User: The target is the bacterial tRNA threonylcarbamoyladenosine biosynthesis protein TsaE.

Target sequence: MMNRRKITLNQQPPVITHSPAETHQWGRQFAKSLVPGTVVALYGELGAGKTHLTQGICAAFNVTEPVTSPTFTLINEYQGDLPIYHFDCYRIHSTWELIDMGAEEYFEGEGICLVEWAERVADILPPDTQHIRLEYI

Starting minibinder: MKKVIIEANLDSGAMYALLVLEKAYGISLVGKTQEDLDNNPELQKRFDEAYEQYEKSYKAYKELRKQ

Folding the sequences together gives this model.
Amino acid sequence: MMNRRKITLNQQPPVITHSPAETHQWGRQFAKSLVPGTVVALYGELGAGKTHLTQGICAAFNVTEPVTSPTFTLINEYQGDLPIYHFDCYRIHSTWELIDMGAEEYFEGEGICLVEWAERVADILPPDTQHIRLEYI
Amino acid sequence: MKKVIIEANLDSGAMYALLVLEKAYGISLVGKTQEDLDNNPELQKRFDEAYEQYEKSYKAYKELRKQ
């Protein structure tokens, strides 16, 4: 890569949202770019809106089930226009816990993977993962 | 009323590097662009080092999983 510094930091201008509803709507619009097999990683402090954004993405794929963070179960599965696999890595102590649950099969599969608290497992996420970070300002 | 900044990057190495730098220095780099790195060569150097660490870590992980 002749000029990696230029292409590595910013693929889209950052966006400011002013409410959970705006974050949800952002997620809904973002979802239009997703294709089968995409992994989406979500980062941000508690309460910054990762779940609201996830709910927006799921709504765009016509998921009608309640979308809540699977903090204790690690993975929820929803059926929308395609399967959606919703991970919450908040309680993960090592990436091997996620691998032991079969995360690689999900990441390499045909559904959409939505990974909350992805910083806990960042080093095993595929290189083409779509990363979204939320922060209060 | 709290505002939320949303930053979307498609590159895992860049995201890993930002996380490493933020943890090391206790700061937020959310919303920073390549222009900000171009204006701070020392920060760019540390970003590049962390990016390489991702590449090495992911390669090592995939090699281990082959066995």

Every structure and binding outcome discussed here comes from computational prediction, not measurement.

What does A8S do to the binder?

Expert: It is predicted to be harmless. Ala8, on the binder's strand, rests against the target's Trp26, and the similarly small serine does too. Elsewhere, a salt bridge to target Arg133 and a hydrogen bond to target Glu104 disappear without evident cost. The starting design remains the baseline.

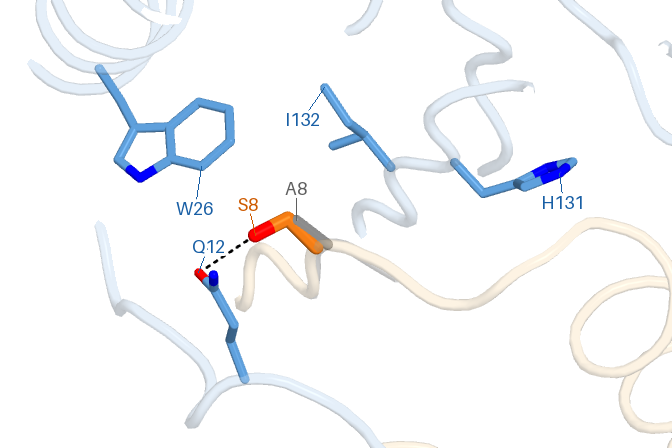
A8S beside target Trp26 and His131, with the old side chain gray, the new one orange and target residues blue. Throughout, dashed lines are the polar contacts of just the one model drawn; a bond that most other predictions lack is treated as absent in the text.

User: What about A14F, in the first helix?

Expert: Predicted binding is about the same. Alanine only grazes target Thr8 and Leu9, while phenylalanine reaches target Ile7. The binder's Leu18 loses its packing against target Leu9, however, so one hydrophobic contact may simply replace another. The change is not kept.

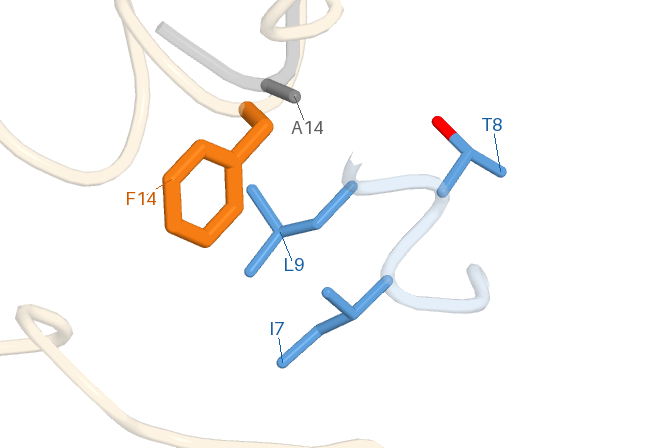
A14F with target Ile7, Thr8 and Leu9.

User: How does S12E fare in the same helix?

Expert: The modelled interaction gets weaker. The binder's Ser12 hydrogen-bonds to the backbone of the target loop at Pro126 and Pro127, and to target His131. Glutamate keeps only packing against the histidine. It is probably too long for this spot, and its charged side chain cannot donate a hydrogen bond as a hydroxyl can. Serine stays.

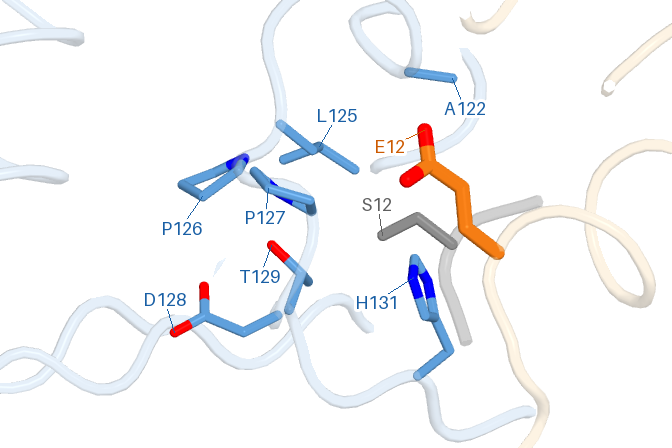
S12E with target Pro126, Pro127 and His131.

User: And Q34D, in the second helix?

Expert: Predicted affinity is essentially unchanged. Glutamine has little contact with the target, whereas aspartate lies against target Lys6, Ile7 and Thr8 and hydrogen-bonds to the last two. Those bonds may only repay the cost of taking a charged group out of water. The baseline stands.

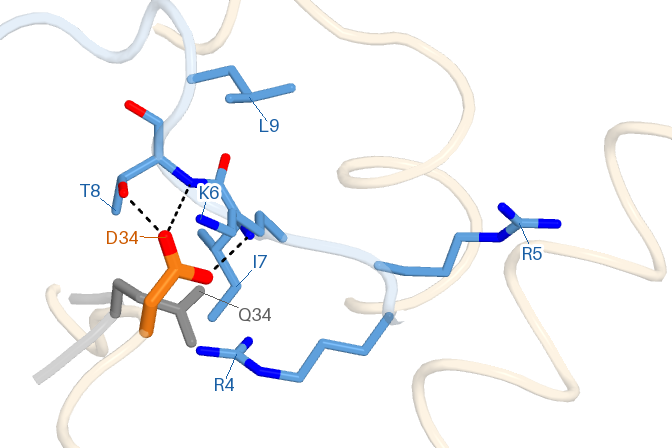
Q34D with target Lys6, Ile7 and Thr8.

User: What happens with V30I?

Expert: This change is predicted to strengthen binding, and the candidate becomes the baseline. In the loop after the binder's first helix, valine touches target Arg133 and Glu135, while isoleucine touches only the arginine. The binder also loses the salt bridge from its Glu7 and the packing of its Ser12 against target His131. Isoleucine offers more nonpolar surface, but the contacts do not explain the gain.

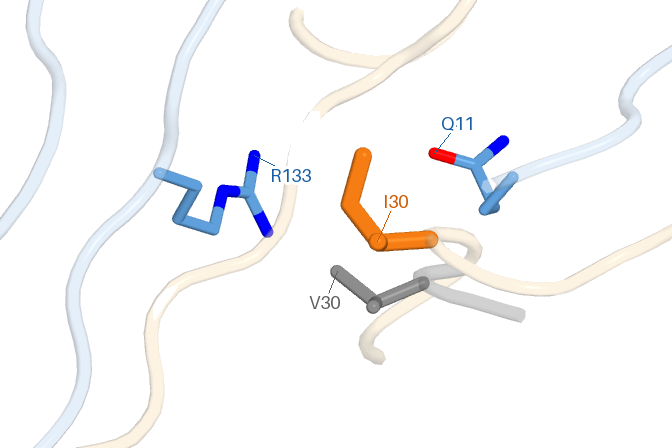
V30I with target Gln11 and Arg133, the old binder superimposed on the new pose.

User: With Ile30 in place, what does A8G do?

Expert: Predicted binding is weaker, so alanine stays. In this baseline, the binder's Ala8 makes a backbone hydrogen bond with target His131. Glycine loses it and hardly meets the target. Since serine is tolerated here in the starting design, the likely problem is glycine's flexibility, which tends to destabilize strands.

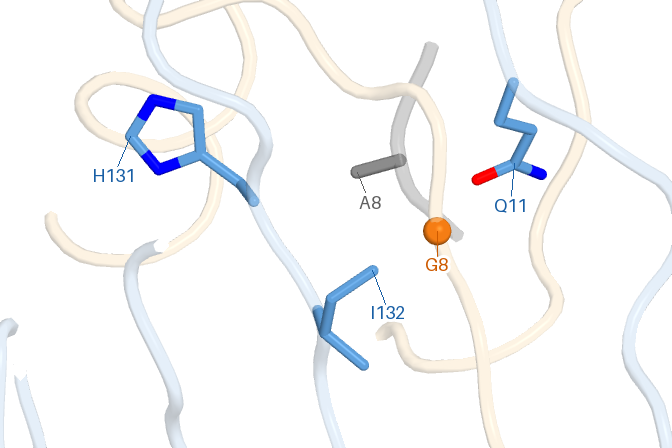
A8G with target Gln11, His131 and Ile132.

User: How about Y58L, in the third helix?

Expert: It is predicted to be harmful and is dropped. The tyrosine spreads across target Ile124, Leu125, Pro126 and Pro127, but leucine reaches only Pro127. The binder's Tyr16 also comes away from target Ala122 and Asp123. A broad aromatic ring seems better suited to covering this stretch.

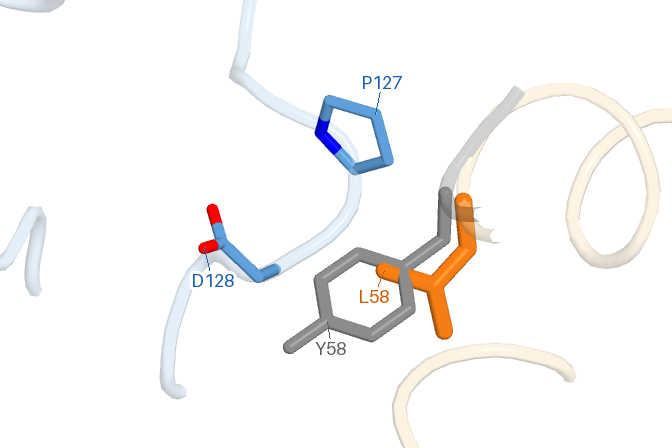
Y58L with target Pro127 and Asp128, the old binder superimposed on the new pose.

User: What does S12Q give?

Expert: Lower predicted affinity. Glutamine keeps a hydrogen bond to target His131 but trades serine's bonds to target Pro126 and Pro127 for the backbone of Ala122 and Leu125. Meanwhile, the binder's Tyr16 and Tyr54 lose contact with target Asp123, suggesting that the longer side chain displaces its neighbours even without a charge. Serine is retained.

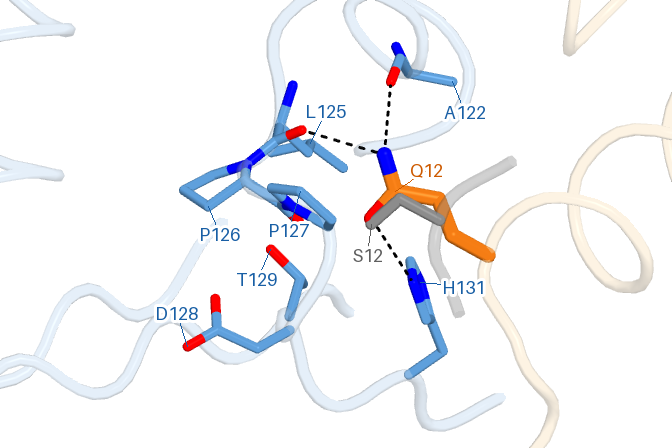
S12Q with target Ala122, Leu125, Pro127 and His131.

User: What if I5K and D48S are made together?

Expert: The pair is predicted to weaken binding, and neither is kept. In the baseline, Ile5 on the binder's strand sits against hydrophobic target residues Trp26, Leu53 and Leu134. Lysine instead lies by target Pro14, Ile16 and Ile137 and forms a salt bridge with Glu135. Its backbone partner also moves from target Val15 to Glu135, suggesting a shifted strand. Binder position 48, in the third helix, makes little contact either way. Lost hydrophobic packing is a plausible cause, but the two effects cannot be separated.

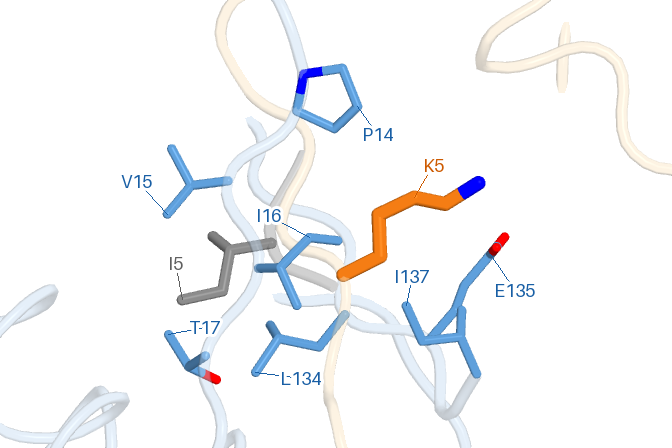
I5K with target Pro14, Ile16, Glu135 and Ile137.

User: And L37A, in the second helix?

Expert: The modelled interaction weakens. Leucine only brushes target Ile7 and alanine actually settles against it, so the local contacts do not explain the result. Farther away, the binder's Tyr16 and Tyr54 lose their hold on target Asp123. The leucine, which stays, may help support the binder's fold.

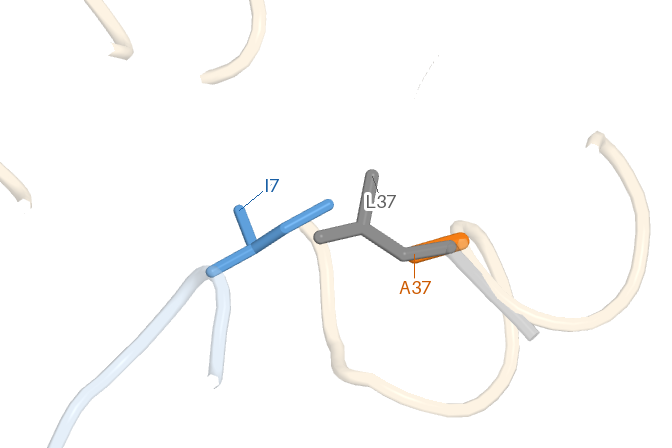
L37A with target Ile7, the old binder superimposed on the new pose.

User: What is the prediction for S12H?

Expert: Predicted binding is far weaker, and the baseline holds. Histidine touches target Pro127 and hydrogen-bonds to target His131, but serine's bonds to the loop backbone are gone. So is the bond from the binder's Tyr54 to target Leu125. The rigid ring probably keeps the helix from approaching the loop closely.

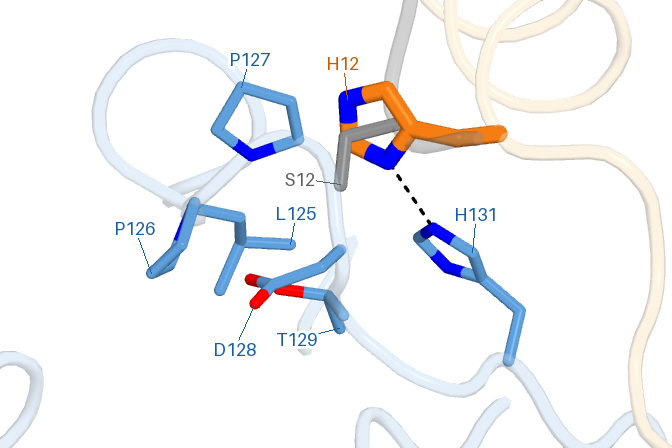
S12H with target Leu125, Pro127 and His131.

User: How does F47L, in the third helix, compare?

Expert: Predicted affinity is lower. Both side chains contact target Ile7, so there is no obvious local loss. Elsewhere, binder Tyr16 leaves target Ala122 and Asp123, and binder Gln34 shifts from target Lys6 to Thr8. The larger ring may help position the helices, and phenylalanine is kept.

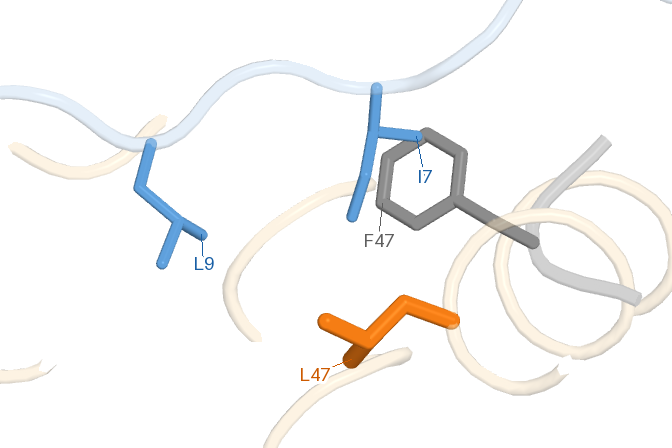
F47L with target Ile7 and Leu9.

User: What about N9I, at the end of the strand?

Expert: It is predicted to be helpful and joins V30I in the baseline. Asparagine skims target Asn10 and Gln11, whereas isoleucine makes a backbone hydrogen bond with target His131. The binder's Ile5 and Ile6 also gain packing against target Glu135 and Thr17, respectively. That backbone bond appears in several weaker candidates too, so it cannot be the whole explanation. Isoleucine's branched side chain favors strands and may steady the pairing.

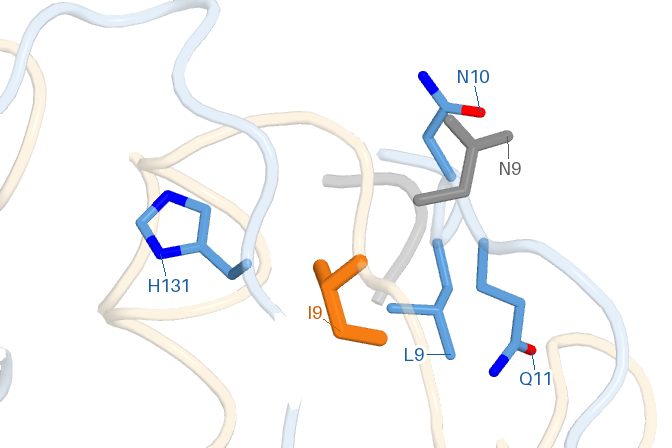
N9I with target Asn10, Gln11 and His131.

User: What does M15E do in the first helix?

Expert: It is predicted to be very harmful and is discarded. Methionine nestles against target Tyr43, His131 and Arg133. With glutamate, the binder cannot be placed reliably on the target, so its new contacts are unknown. Burying a charge where a flexible nonpolar chain fits is probably costly, even with an arginine nearby.

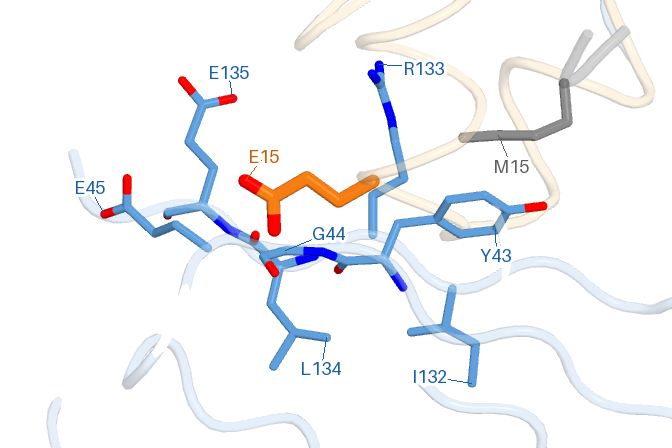
M15E with target Tyr43 and Arg133, the variant superimposed on the earlier design's pose.

User: And L10N together with K32L?

Expert: The modelled interaction gets stronger, and both loop changes enter the baseline. The binder's Leu10 touches target Asn10 and Gln12, while its replacement sits loosely near target Pro127 to Gln130. At binder position 32, leucine preserves lysine's backbone hydrogen bond to target Gln11 and adds packing against target Leu9. That meeting of two leucines could account for the gain, though this candidate alone cannot assign the credit.

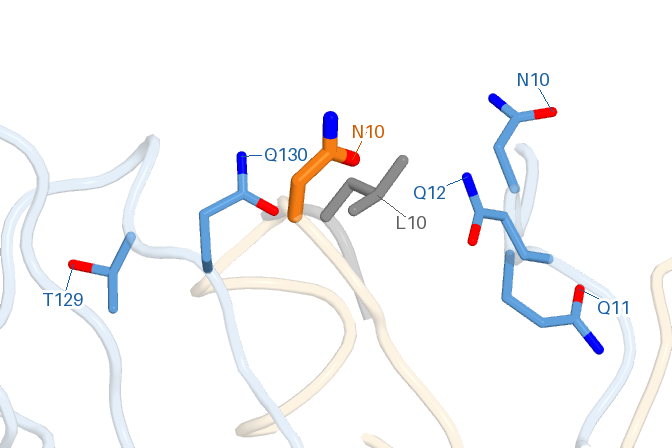
L10N with target Asn10, Gln12 and Gln130.

User: What follows from I9M?

Expert: Predicted binding holds steady. Like isoleucine, methionine lies against target Gln11 and makes the backbone bond to target His131. Branching therefore seems unnecessary at this strand position, where another sizeable nonpolar residue serves as well. The baseline keeps isoleucine.

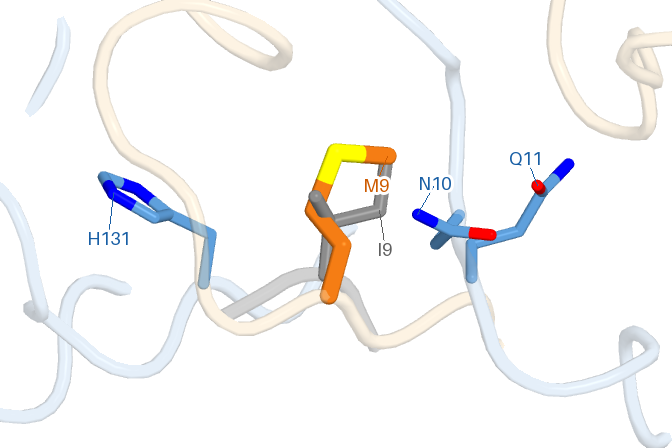
I9M with target Asn10, Gln11 and His131.

User: How does S12L turn out?

Expert: It is predicted to weaken binding greatly, so serine remains. Leucine contacts target Leu125, Pro127 and His131 and preserves the bond between its own backbone and that of Pro127. Its side chain cannot make serine's hydrogen bonds, though, and binder Tyr54 loses its bond to target Leu125. Added packing apparently cannot replace a small, well-placed hydroxyl.

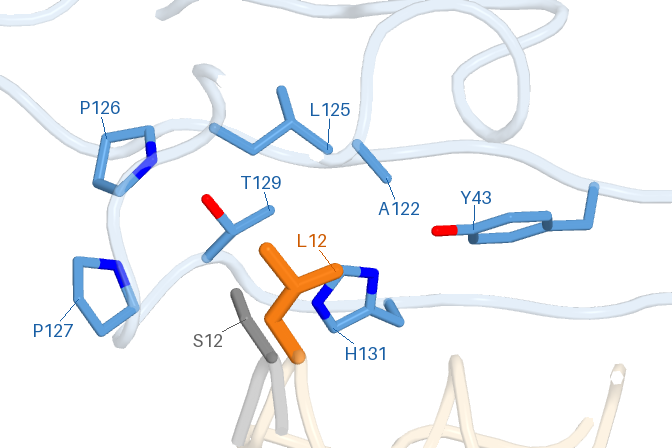
S12L with target Leu125, Pro127 and His131.

User: What about R65W, near the end of the third helix?

Expert: The change is predicted to be harmless, but it is not adopted. Arginine touches target Trp96 and forms a salt bridge with target Glu104, while tryptophan only rests against the glutamate. The binder's Lys62 picks up a salt bridge to that same residue, which may compensate.

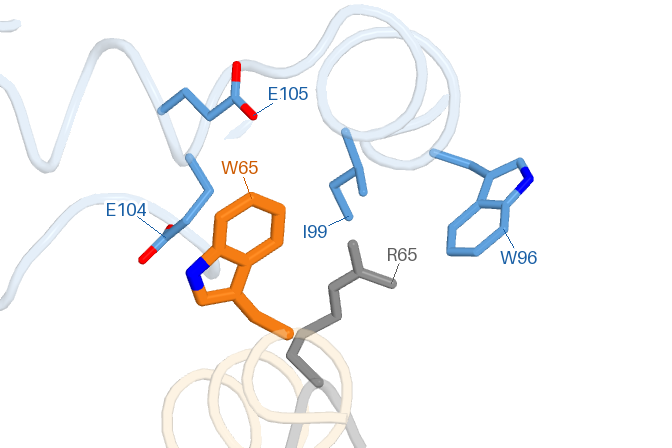
R65W with target Trp96 and Glu104.

User: And N10L?

Expert: Predicted affinity stays about level, and the baseline keeps asparagine. Restoring leucine to this loosely engaged loop position brings back a backbone bond to target Asn10 and adds packing there and against target Gln11, Gln12 and Gln130. Elsewhere, binder Leu19 loses contact with target Tyr43. Since reversing L10N makes little difference, K32L probably supplies the benefit of the earlier pair.

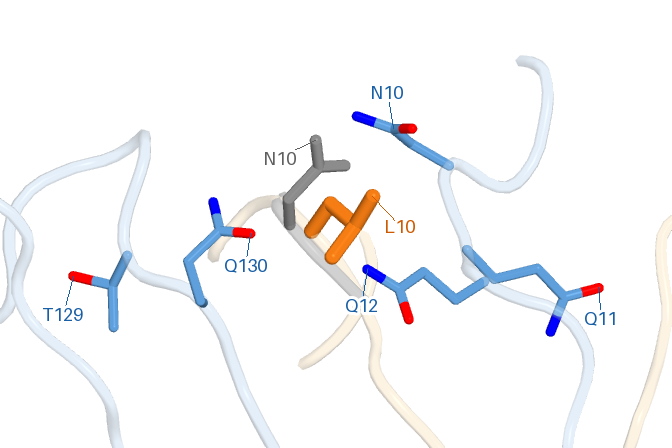
N10L with target Asn10, Gln11, Gln12 and Gln130.

User: Which design is best overall?

Expert: It is the candidate carrying N9I, L10N, V30I and K32L. Its predicted binding is far stronger than the starting design's, and its interface is modelled with confidence.

Final sequence: MKKVIIEAINDSGAMYALLVLEKAYGISLIGLTQEDLDNNPELQKRFDEAYEQYEKSYKAYKELRKQ

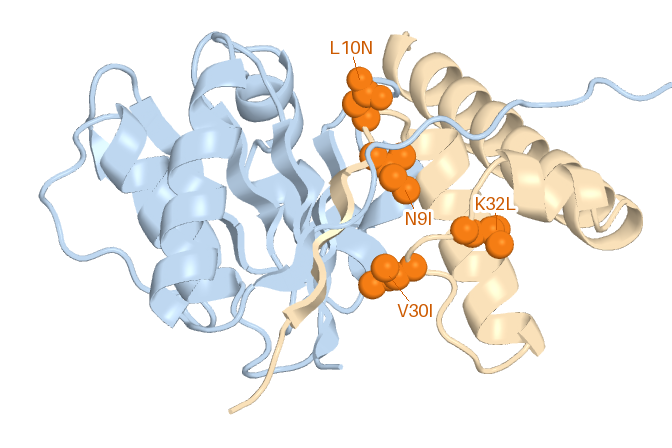
The whole final complex, with the target pale blue, the binder pale orange and side chains that differ from the start as orange spheres.

User: What does this target want from a binder?

Expert: The predictions favor a binder strand whose backbone pairs with target Val15 and Thr17 on one side and His131, Arg133 and Glu135 on the other. Nonpolar side chains suit it, with binder Val4, Ile6 and Ala8 covering target Leu134 and Trp26, and isoleucine or methionine at position 9.

In the binder's first helix, they favor a small hydrogen-bonding serine at 12, against the target's Pro126 and Pro127, and a nonpolar methionine at 15, against target Tyr43. Hydrophobic binder residues Leu32, Leu37 and Phe47 gather around target Leu9, while binder Ile30 lies against target Arg133 and the ring of binder Tyr58 covers the two prolines. Binder positions 10, 14, 34 and 65 tolerate the alternatives tried.

The predictions argue against larger residues at binder position 12, glutamate at 15, glycine at 8, smaller side chains at 37, 47 or 58, and I5K combined with D48S. They favor preserving the close fit around the binder's Ser12 and Met15 while adding nonpolar side chains at the end of its strand and in the loop after its first helix.